# Fitting a nanobody to an oily, acidic surface

How should a binder cover hydrophobic side chains when charged ones, which prefer to stay in water, lie right beside them? This site on an RNA-binding protein from Bacillota posed that problem, mixing leucines and isoleucines with glutamates and an aspartate.

Target sequence: MRLVLIGQKRATASSLLRYEIEGERIPQVGDLSIVTDWEGVPRCVIETTEITIIPFSDITYDICKREGEDDTLESWVEGHAHFFKEDGKQLGYEFSDDMLVVFEDFEVVYQV

Starting nanobody: EVQLVESGGGLVQAGGSLRLSCVASGITIEDKVMAWYRQPPGNERDWVATIFRSLTQYADSVKGRFTVSRDNAKNTLYLQMNSLEPEDTATYYCWDQRRNIWGQGTLVTVSS

Predicted structure:
């Protein structure tokens, strides 16, 4: 959340399988989302500017750096492989290097 | 039991077209993440295309030439392959990603 407010975090990644399992709509360009702090207090509104759906194994540093959470591709890969493996245990899917990741670019369009 | 059966493969000259089918049983594919993969002779399986609801996504090597589609009434996934090149020669598989179920494959050979 703080990284979003200072403009460092400009993207987020999720598994495509989560949308099948939870029955939710995949984000689309132009979607507006409210970003809250840990207490649930609204802090900003983001607008989705691009959706990239790409195999986990095809993500490059140029892509993942926009998430603003990792300094290297290796760090991003390690952290997200771990995240998706745990997510898969909870939701009932198996992590695979070939699984599709929904990579959502966004911009802050309003800040409280 | 869930089964996926591919068909429509064969020998085709470069520049030609083929339509592959994948008939599913034991599962309805309408709202599932379904994919096409291919395995060139002596190589690993490569992702080709994915379909989920209205979303379609393609590997760069096939974008503009291949189209994935679905007929929900027949519970069948299709891959329309146009402008075929010799490097498209492979065994083509359909995949239910969440359940990690593969079909047996159908061989496509593109001659120059």
């Amino acid at each position: 959340m703080r990284l979003v407010l200072i403009g460092q975090k400009r993207a987020t990644a999720s598994s495509l399988l989560r949308y099948e399992i939870e029955g939710e709509r995949i984000p689309q360009v132009g979607d507006l989302s409210i970003v809250t702090d840990w207490e649930g207090v609204p802090r900003c509104v983001i607008e989705t500017t691009e959706i990239t759906i790409i195999p986990f194994s095809d993500i490059t540093y140029d892509i993942c750096k926009r998430e603003g959470e990792d300094d290297t591709l290796e760090s991003w890969v390690e952290g997200h492989a771990h995240f998706f493996k745990e997510d898969g245990k909870q939701l009932g899917y198996e992590f695979s290097d070939d699984m599709l990741v929904v990579f959502e670019d966004f911009e802050v369009v309003y800040q409280v | 039991e869930v089964q996926l059966v591919e068909s429509g493969g064969g020998l085709v000259q470069a520049g030609g077209s083929l339509r592959l089918s994948c008939v599913a049983s034991g599962i309805t594919i309408e709202d599932k993440v379904m994919a096409w993969y291919r395995q060139p002779p002596g190589n690993e399986r490569d992702w080709v295309a994915t379909i989920f609801r209205s979303l379609t996504q393609y590997a760069d090597s096939v974008k503009g030439r291949f189209t994935v589609s679905r007929d929900n009434a027949k519970n069948t996934l299709y891959l329309q392959m146009n402008s075929l090149e010799p490097e498209d020669t492979a065994t083509y598989y359909c995949w239910d990603q969440r359940r990690n179920i593969w079909g047996q494959g159908t061989l496509v050979t593109v001659s120059s």

All structures and outcomes here were computed rather than measured, and real binding may differ. Each candidate carried one edit to the nanobody and was compared with the reference, the best design up to that point. Numbering is sequential along each chain, not by an antibody scheme.

## 1. Q97->E

Variant Q97->E, in CDR3, had far lower predicted affinity than the starting reference. The glutamine had rested against target L17 and M99, whereas the glutamate candidate could not be placed reliably. A negative charge was probably costly beside hydrophobic residues on an already acidic surface.

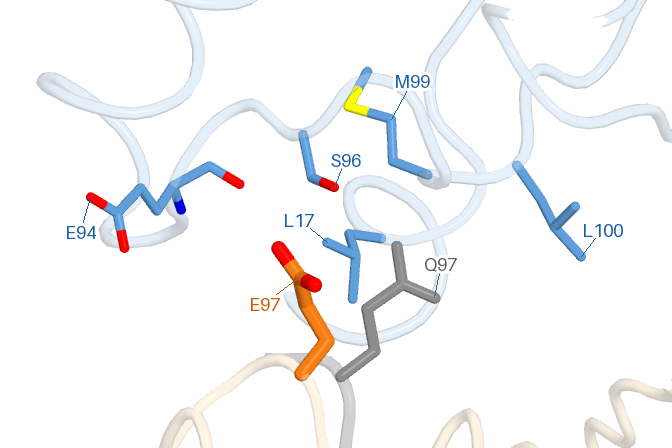
Q97->E overlaid on the earlier pose, with the old side chain gray, the new one orange, and target L17, E94, S96, M99 and L100 blue. Only one of the repeated predictions is pictured each time, with dashes for its possible hydrogen bonds; only those that persist from model to model count as bonds in the text.

## 2. D31->R

Calculations indicated that D31->R, in CDR1, disfavored complex formation. Either residue only grazed target E20. Elsewhere, contacts formed with target D98 and L100, but binder R53 lost its hydrogen bonds to the backbone of target Y19 and E24, and binder R99 lost its salt bridge to E20. Those losses may have outweighed any benefit from positive charge.

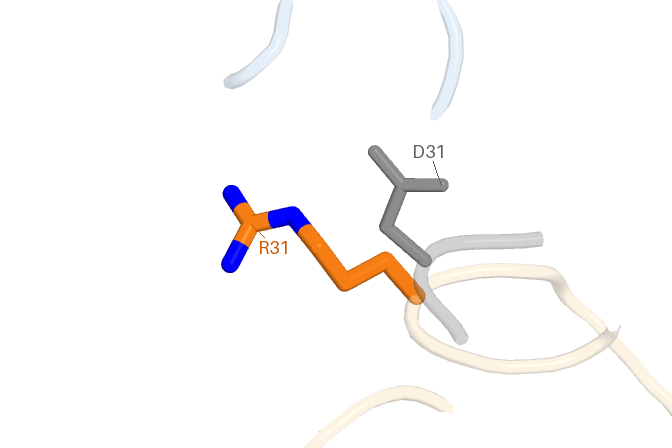
D31->R, with no target residue near enough to draw.

## 3. Q97->Y

The Q97->Y edit was expected to leave the nanobody less able to bind. Tyrosine kept the contacts with target L17 and M99, packed against L100 and hydrogen-bonded to its backbone. However, binder R53 lost its bond to target Y19, suggesting that accommodating the ring disturbed CDR2.

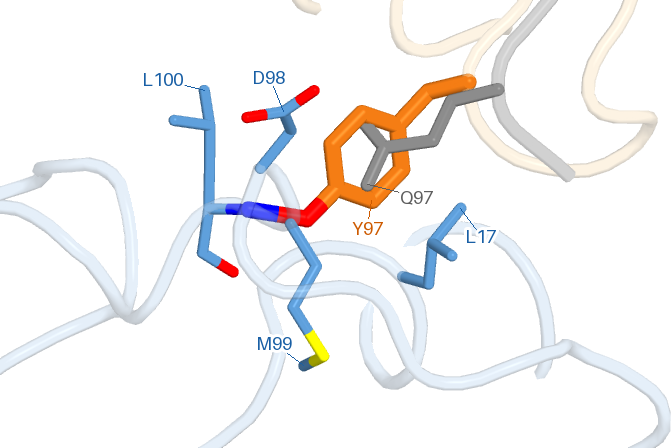
Q97->Y beside target L17, D98, M99 and L100.

## 4. Q57->V

Against the reference, Q57->V won on predicted binding and was carried forward. This CDR2 glutamine had packed against I53, in a target strand, and hydrogen-bonded to its backbone, while valine only brushed it. The contacts did not explain the gain, though a small nonpolar side chain may cost less to remove from water.

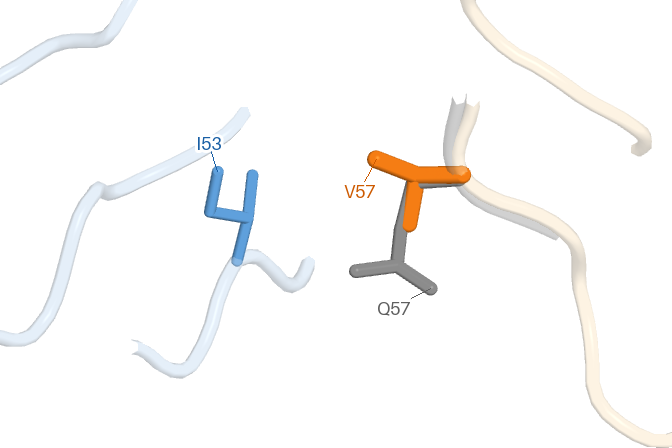
Q57->V beside target I53.

## 5. F52->L

F52->L, in CDR2, was predicted to be affinity-neutral, so the reference stood. Leucine reached the same target residues as phenylalanine: L16, Y19, E20 and I26. Binder R98 meanwhile traded a salt bridge with target E20 for a hydrogen bond to the backbone of G92. An aromatic ring seemed dispensable if another hydrophobic group covered the patch.

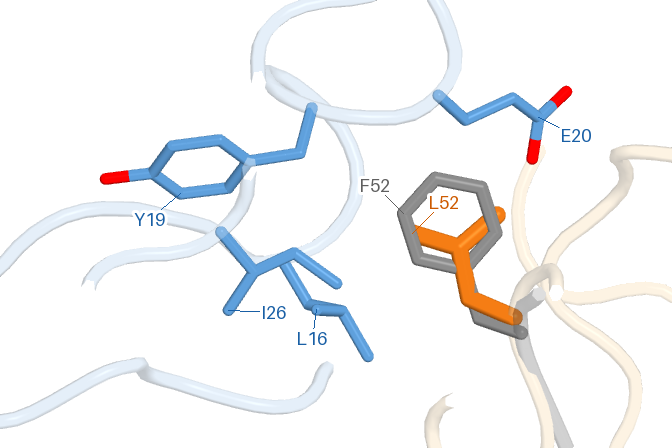
F52->L among target L16, Y19, E20 and I26.

## 6. W95->L

Variant W95->L had higher computed affinity and became the reference, retaining V57. At the base of CDR3, tryptophan had leaned on target D98, whereas leucine made no lasting target contact. Removing a bulky ring from beside a carboxylate may have eased crowding or left the charge better hydrated.

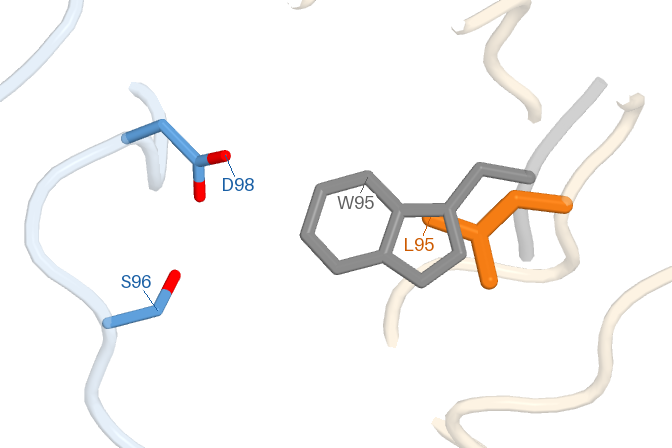
W95->L near target S96 and D98.

## 7. T56->I

Calculations indicated that T56->I was neutral toward complex formation, and it was not kept. Neither side chain at this CDR2 position consistently touched the target, so the added hydrophobic surface presumably had nothing to cover.

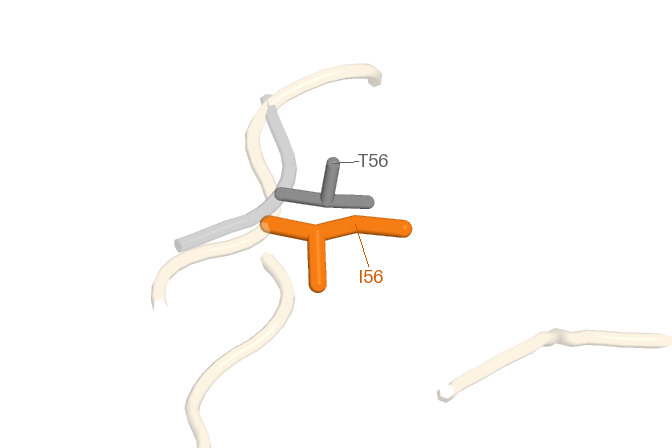
T56->I, with no target residue within drawing range.

## 8. F52->M

The F52->M candidate was predicted to be far less able to bind. Methionine held on to target L16 and E20 but let go of Y19 and I26. CDR1 contacts changed too, with binder V33 losing target L16 and its backbone hydrogen bond to E20. New framework bonds to target D98 did not compensate. A flexible, unbranched chain apparently filled this patch less well than phenylalanine or leucine.

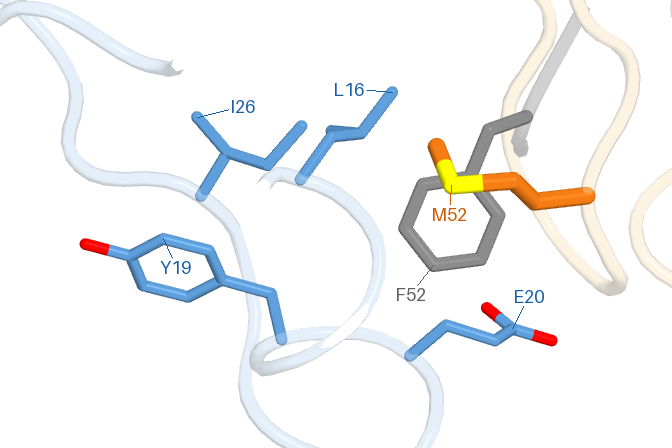
F52->M among target L16, Y19, E20 and I26.

## 9. L55->Y

L55->Y, in CDR2, roughly tied with the reference on modelled binding and was set aside. Leucine had touched target L16 and I53, while tyrosine touched I26 and I53. Exchanging one hydrophobic partner for another looked like an even trade.

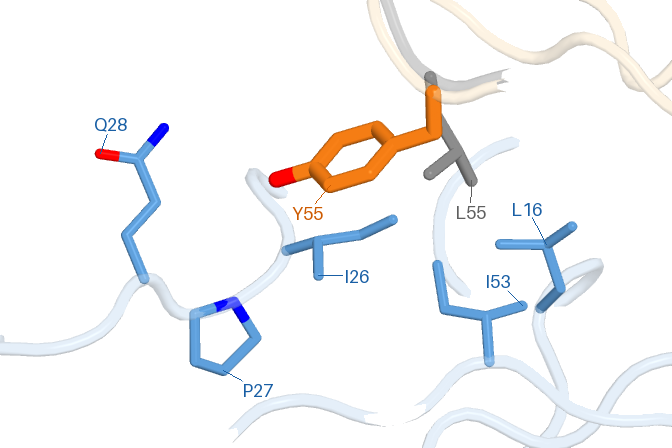
L55->Y with target L16, I26, P27, Q28 and I53.

## 10. N100->R

The prediction for N100->R, in CDR3, was essentially unchanged affinity, leaving the reference in place. Asparagine had skimmed target E94, and arginine extended that faint contact to S96 and D98. The new charge formed no salt bridge, and binder R98 lost its own with target E20.

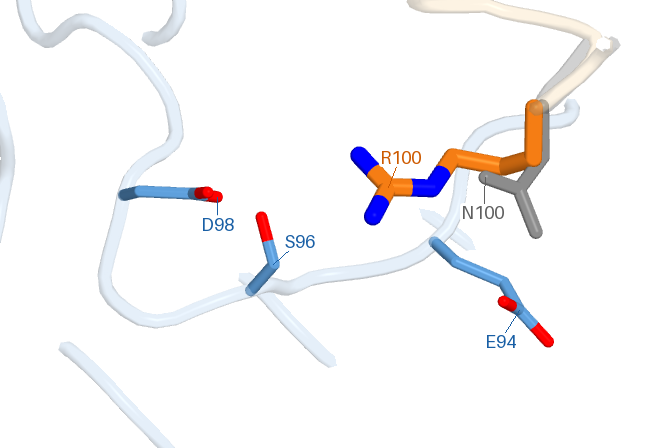
N100->R near target E94, S96 and D98.

## 11. N100->H

Variant N100->H had computed affinity similar to the reference and was not adopted. Histidine turned the glancing contact with target E94 into packing and a hydrogen bond. Such a bond may earn little when it merely replaces one with water.

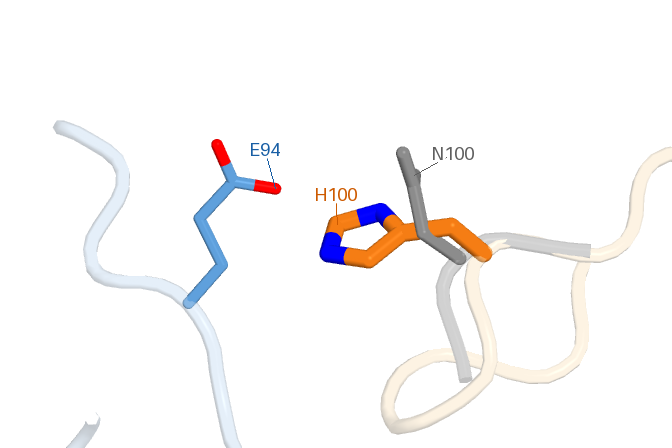
N100->H beside target E94.

## 12. K32->H

In the calculations, K32->H neither favored nor disfavored the complex, so CDR1 kept its lysine. Both side chains lay against target E20, although binder R98 lost its salt bridge there after the edit. A full positive charge seemed unnecessary at position 32.

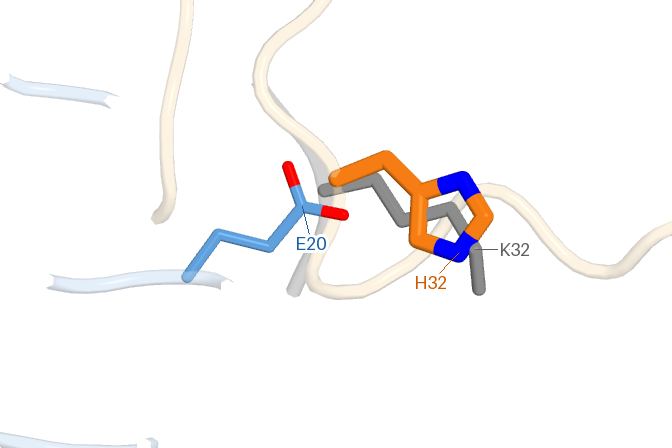
K32->H beside target E20.

## 13. T50->A

T50->A, in CDR2, was expected to weaken the nanobody's ability to bind. Threonine had sat against target L100, which the shorter alanine hardly reached. The salt bridge from binder R98 to target E20 also vanished, but neutral candidates had lost it too, making reduced packing the likelier cause.

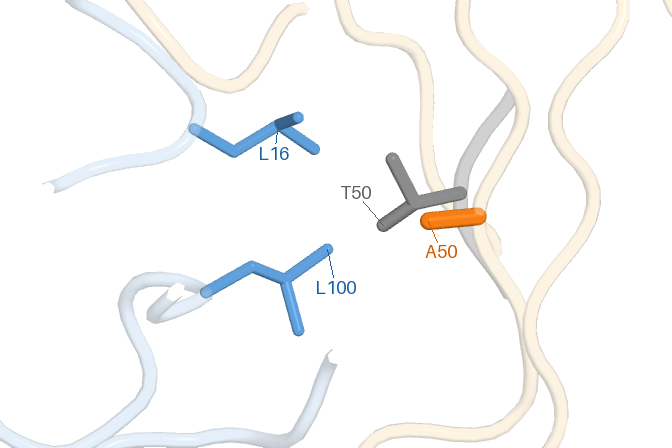
T50->A near target L16 and L100.

## 14. R98->V

Against the reference, R98->V was a predicted tie and went no further. This CDR3 arginine had contacted target E20 and I21, forming a salt bridge with the former. Valine gave up the bridge but still touched both and added target L17, so hydrophobic contact may have replaced the charge pair.

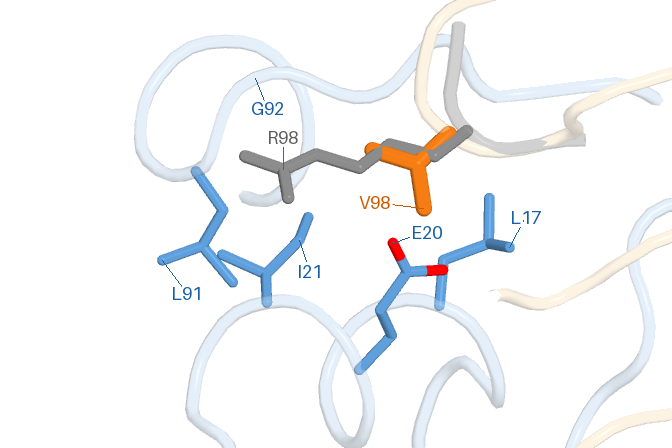
R98->V with target L17, E20, I21, L91 and G92.

## 15. D31->N

D31->N was computed to be affinity-neutral and was not retained. Like aspartate, asparagine made only marginal contact with target E20. Removing a negative charge from CDR1 probably mattered little at such a peripheral position.

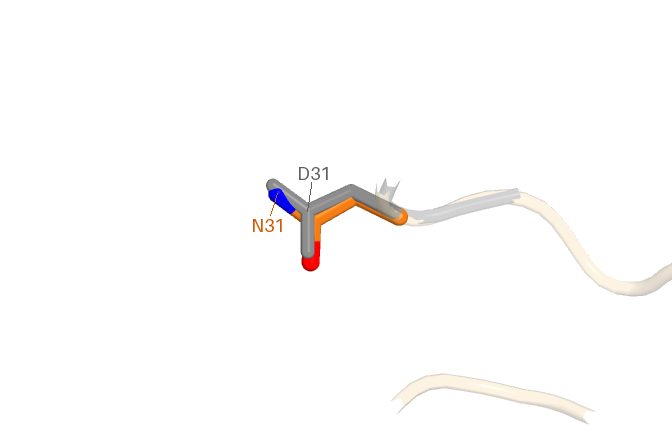
D31->N, with no target residue close enough to appear.

## 16. R99->H

Variant R99->H, in CDR3, had about the same predicted affinity, and the reference stayed. Arginine's salt bridge to target E20 disappeared, and histidine found no stable partner. The bridge may have been redundant, given the other binder residues around E20.

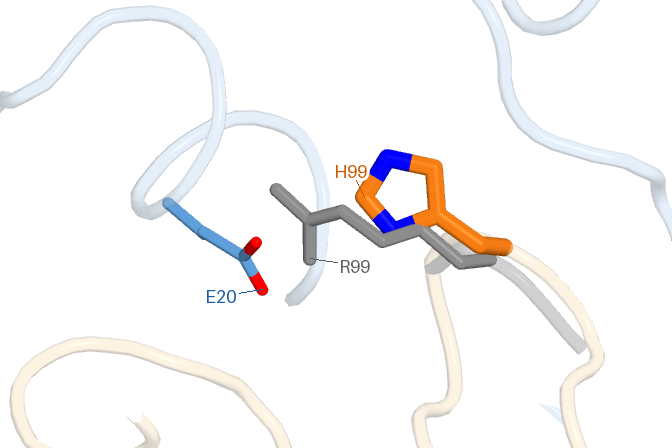
R99->H near target E20.

## 17. F52->E

Calculations indicated that F52->E strongly disfavored complex formation. Phenylalanine had covered target L16, Y19, E20 and I26, but with glutamate no dependable binding arrangement emerged. The old arrangement would probably have buried a carboxylate among hydrophobic groups and next to another acid.

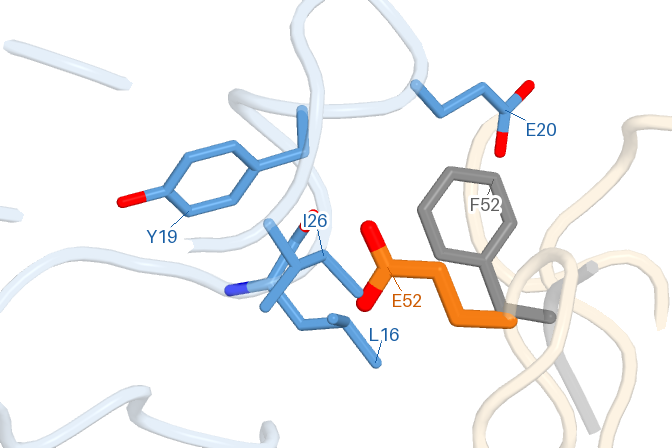
F52->E overlaid on the earlier pose, with target L16, Y19, E20 and I26.

## The final design

The best design combined Q57->V and W95->L and was predicted to bind far better than the start. In its confidently modelled interface, binder V57 packed against target I53 and L100.

Final sequence: EVQLVESGGGLVQAGGSLRLSCVASGITIEDKVMAWYRQPPGNERDWVATIFRSLTVYADSVKGRFTVSRDNAKNTLYLQMNSLEPEDTATYYCLDQRRNIWGQGTLVTVSS

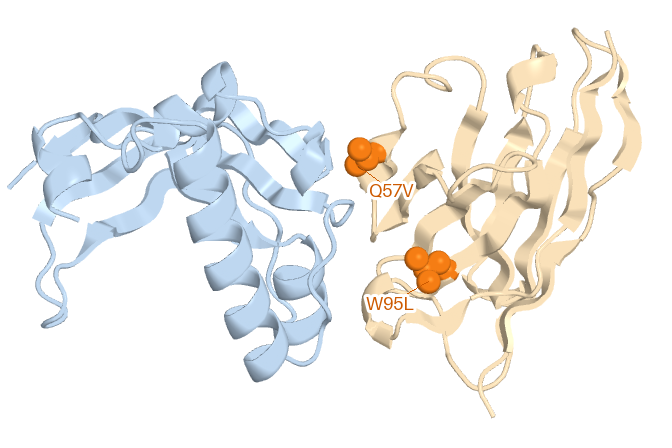
The final complex, with the target pale blue, the binder pale orange, and the side chains from Q57->V and W95->L as orange spheres.

## What this target wants

The predictions favored well-fitted hydrophobic packing, especially from CDR2. Binder position 52 needed phenylalanine or leucine to span target L16, Y19, E20 and I26. Threonine served better than alanine at 50, valine better than glutamine at 57, and leucine better than tryptophan at 95. Glutamine at 97 outperformed both alternatives tried.

The modelled interface also included binder V33 on the target helix, W47 on target P55 and L100, Y37 bonded to target D98, and R53 bonded to the target backbone. No edit tested those positions directly.

The predictions argued against glutamate at binder positions 52 or 97, methionine at 52, tyrosine at 97 and arginine at 31. Despite the site's acidity, added positive charge brought no predicted gain, and the salt bridges to target E20 could be given up individually. The models favored preserving the hydrophobic contacts and using compact nonpolar side chains at 57 and 95.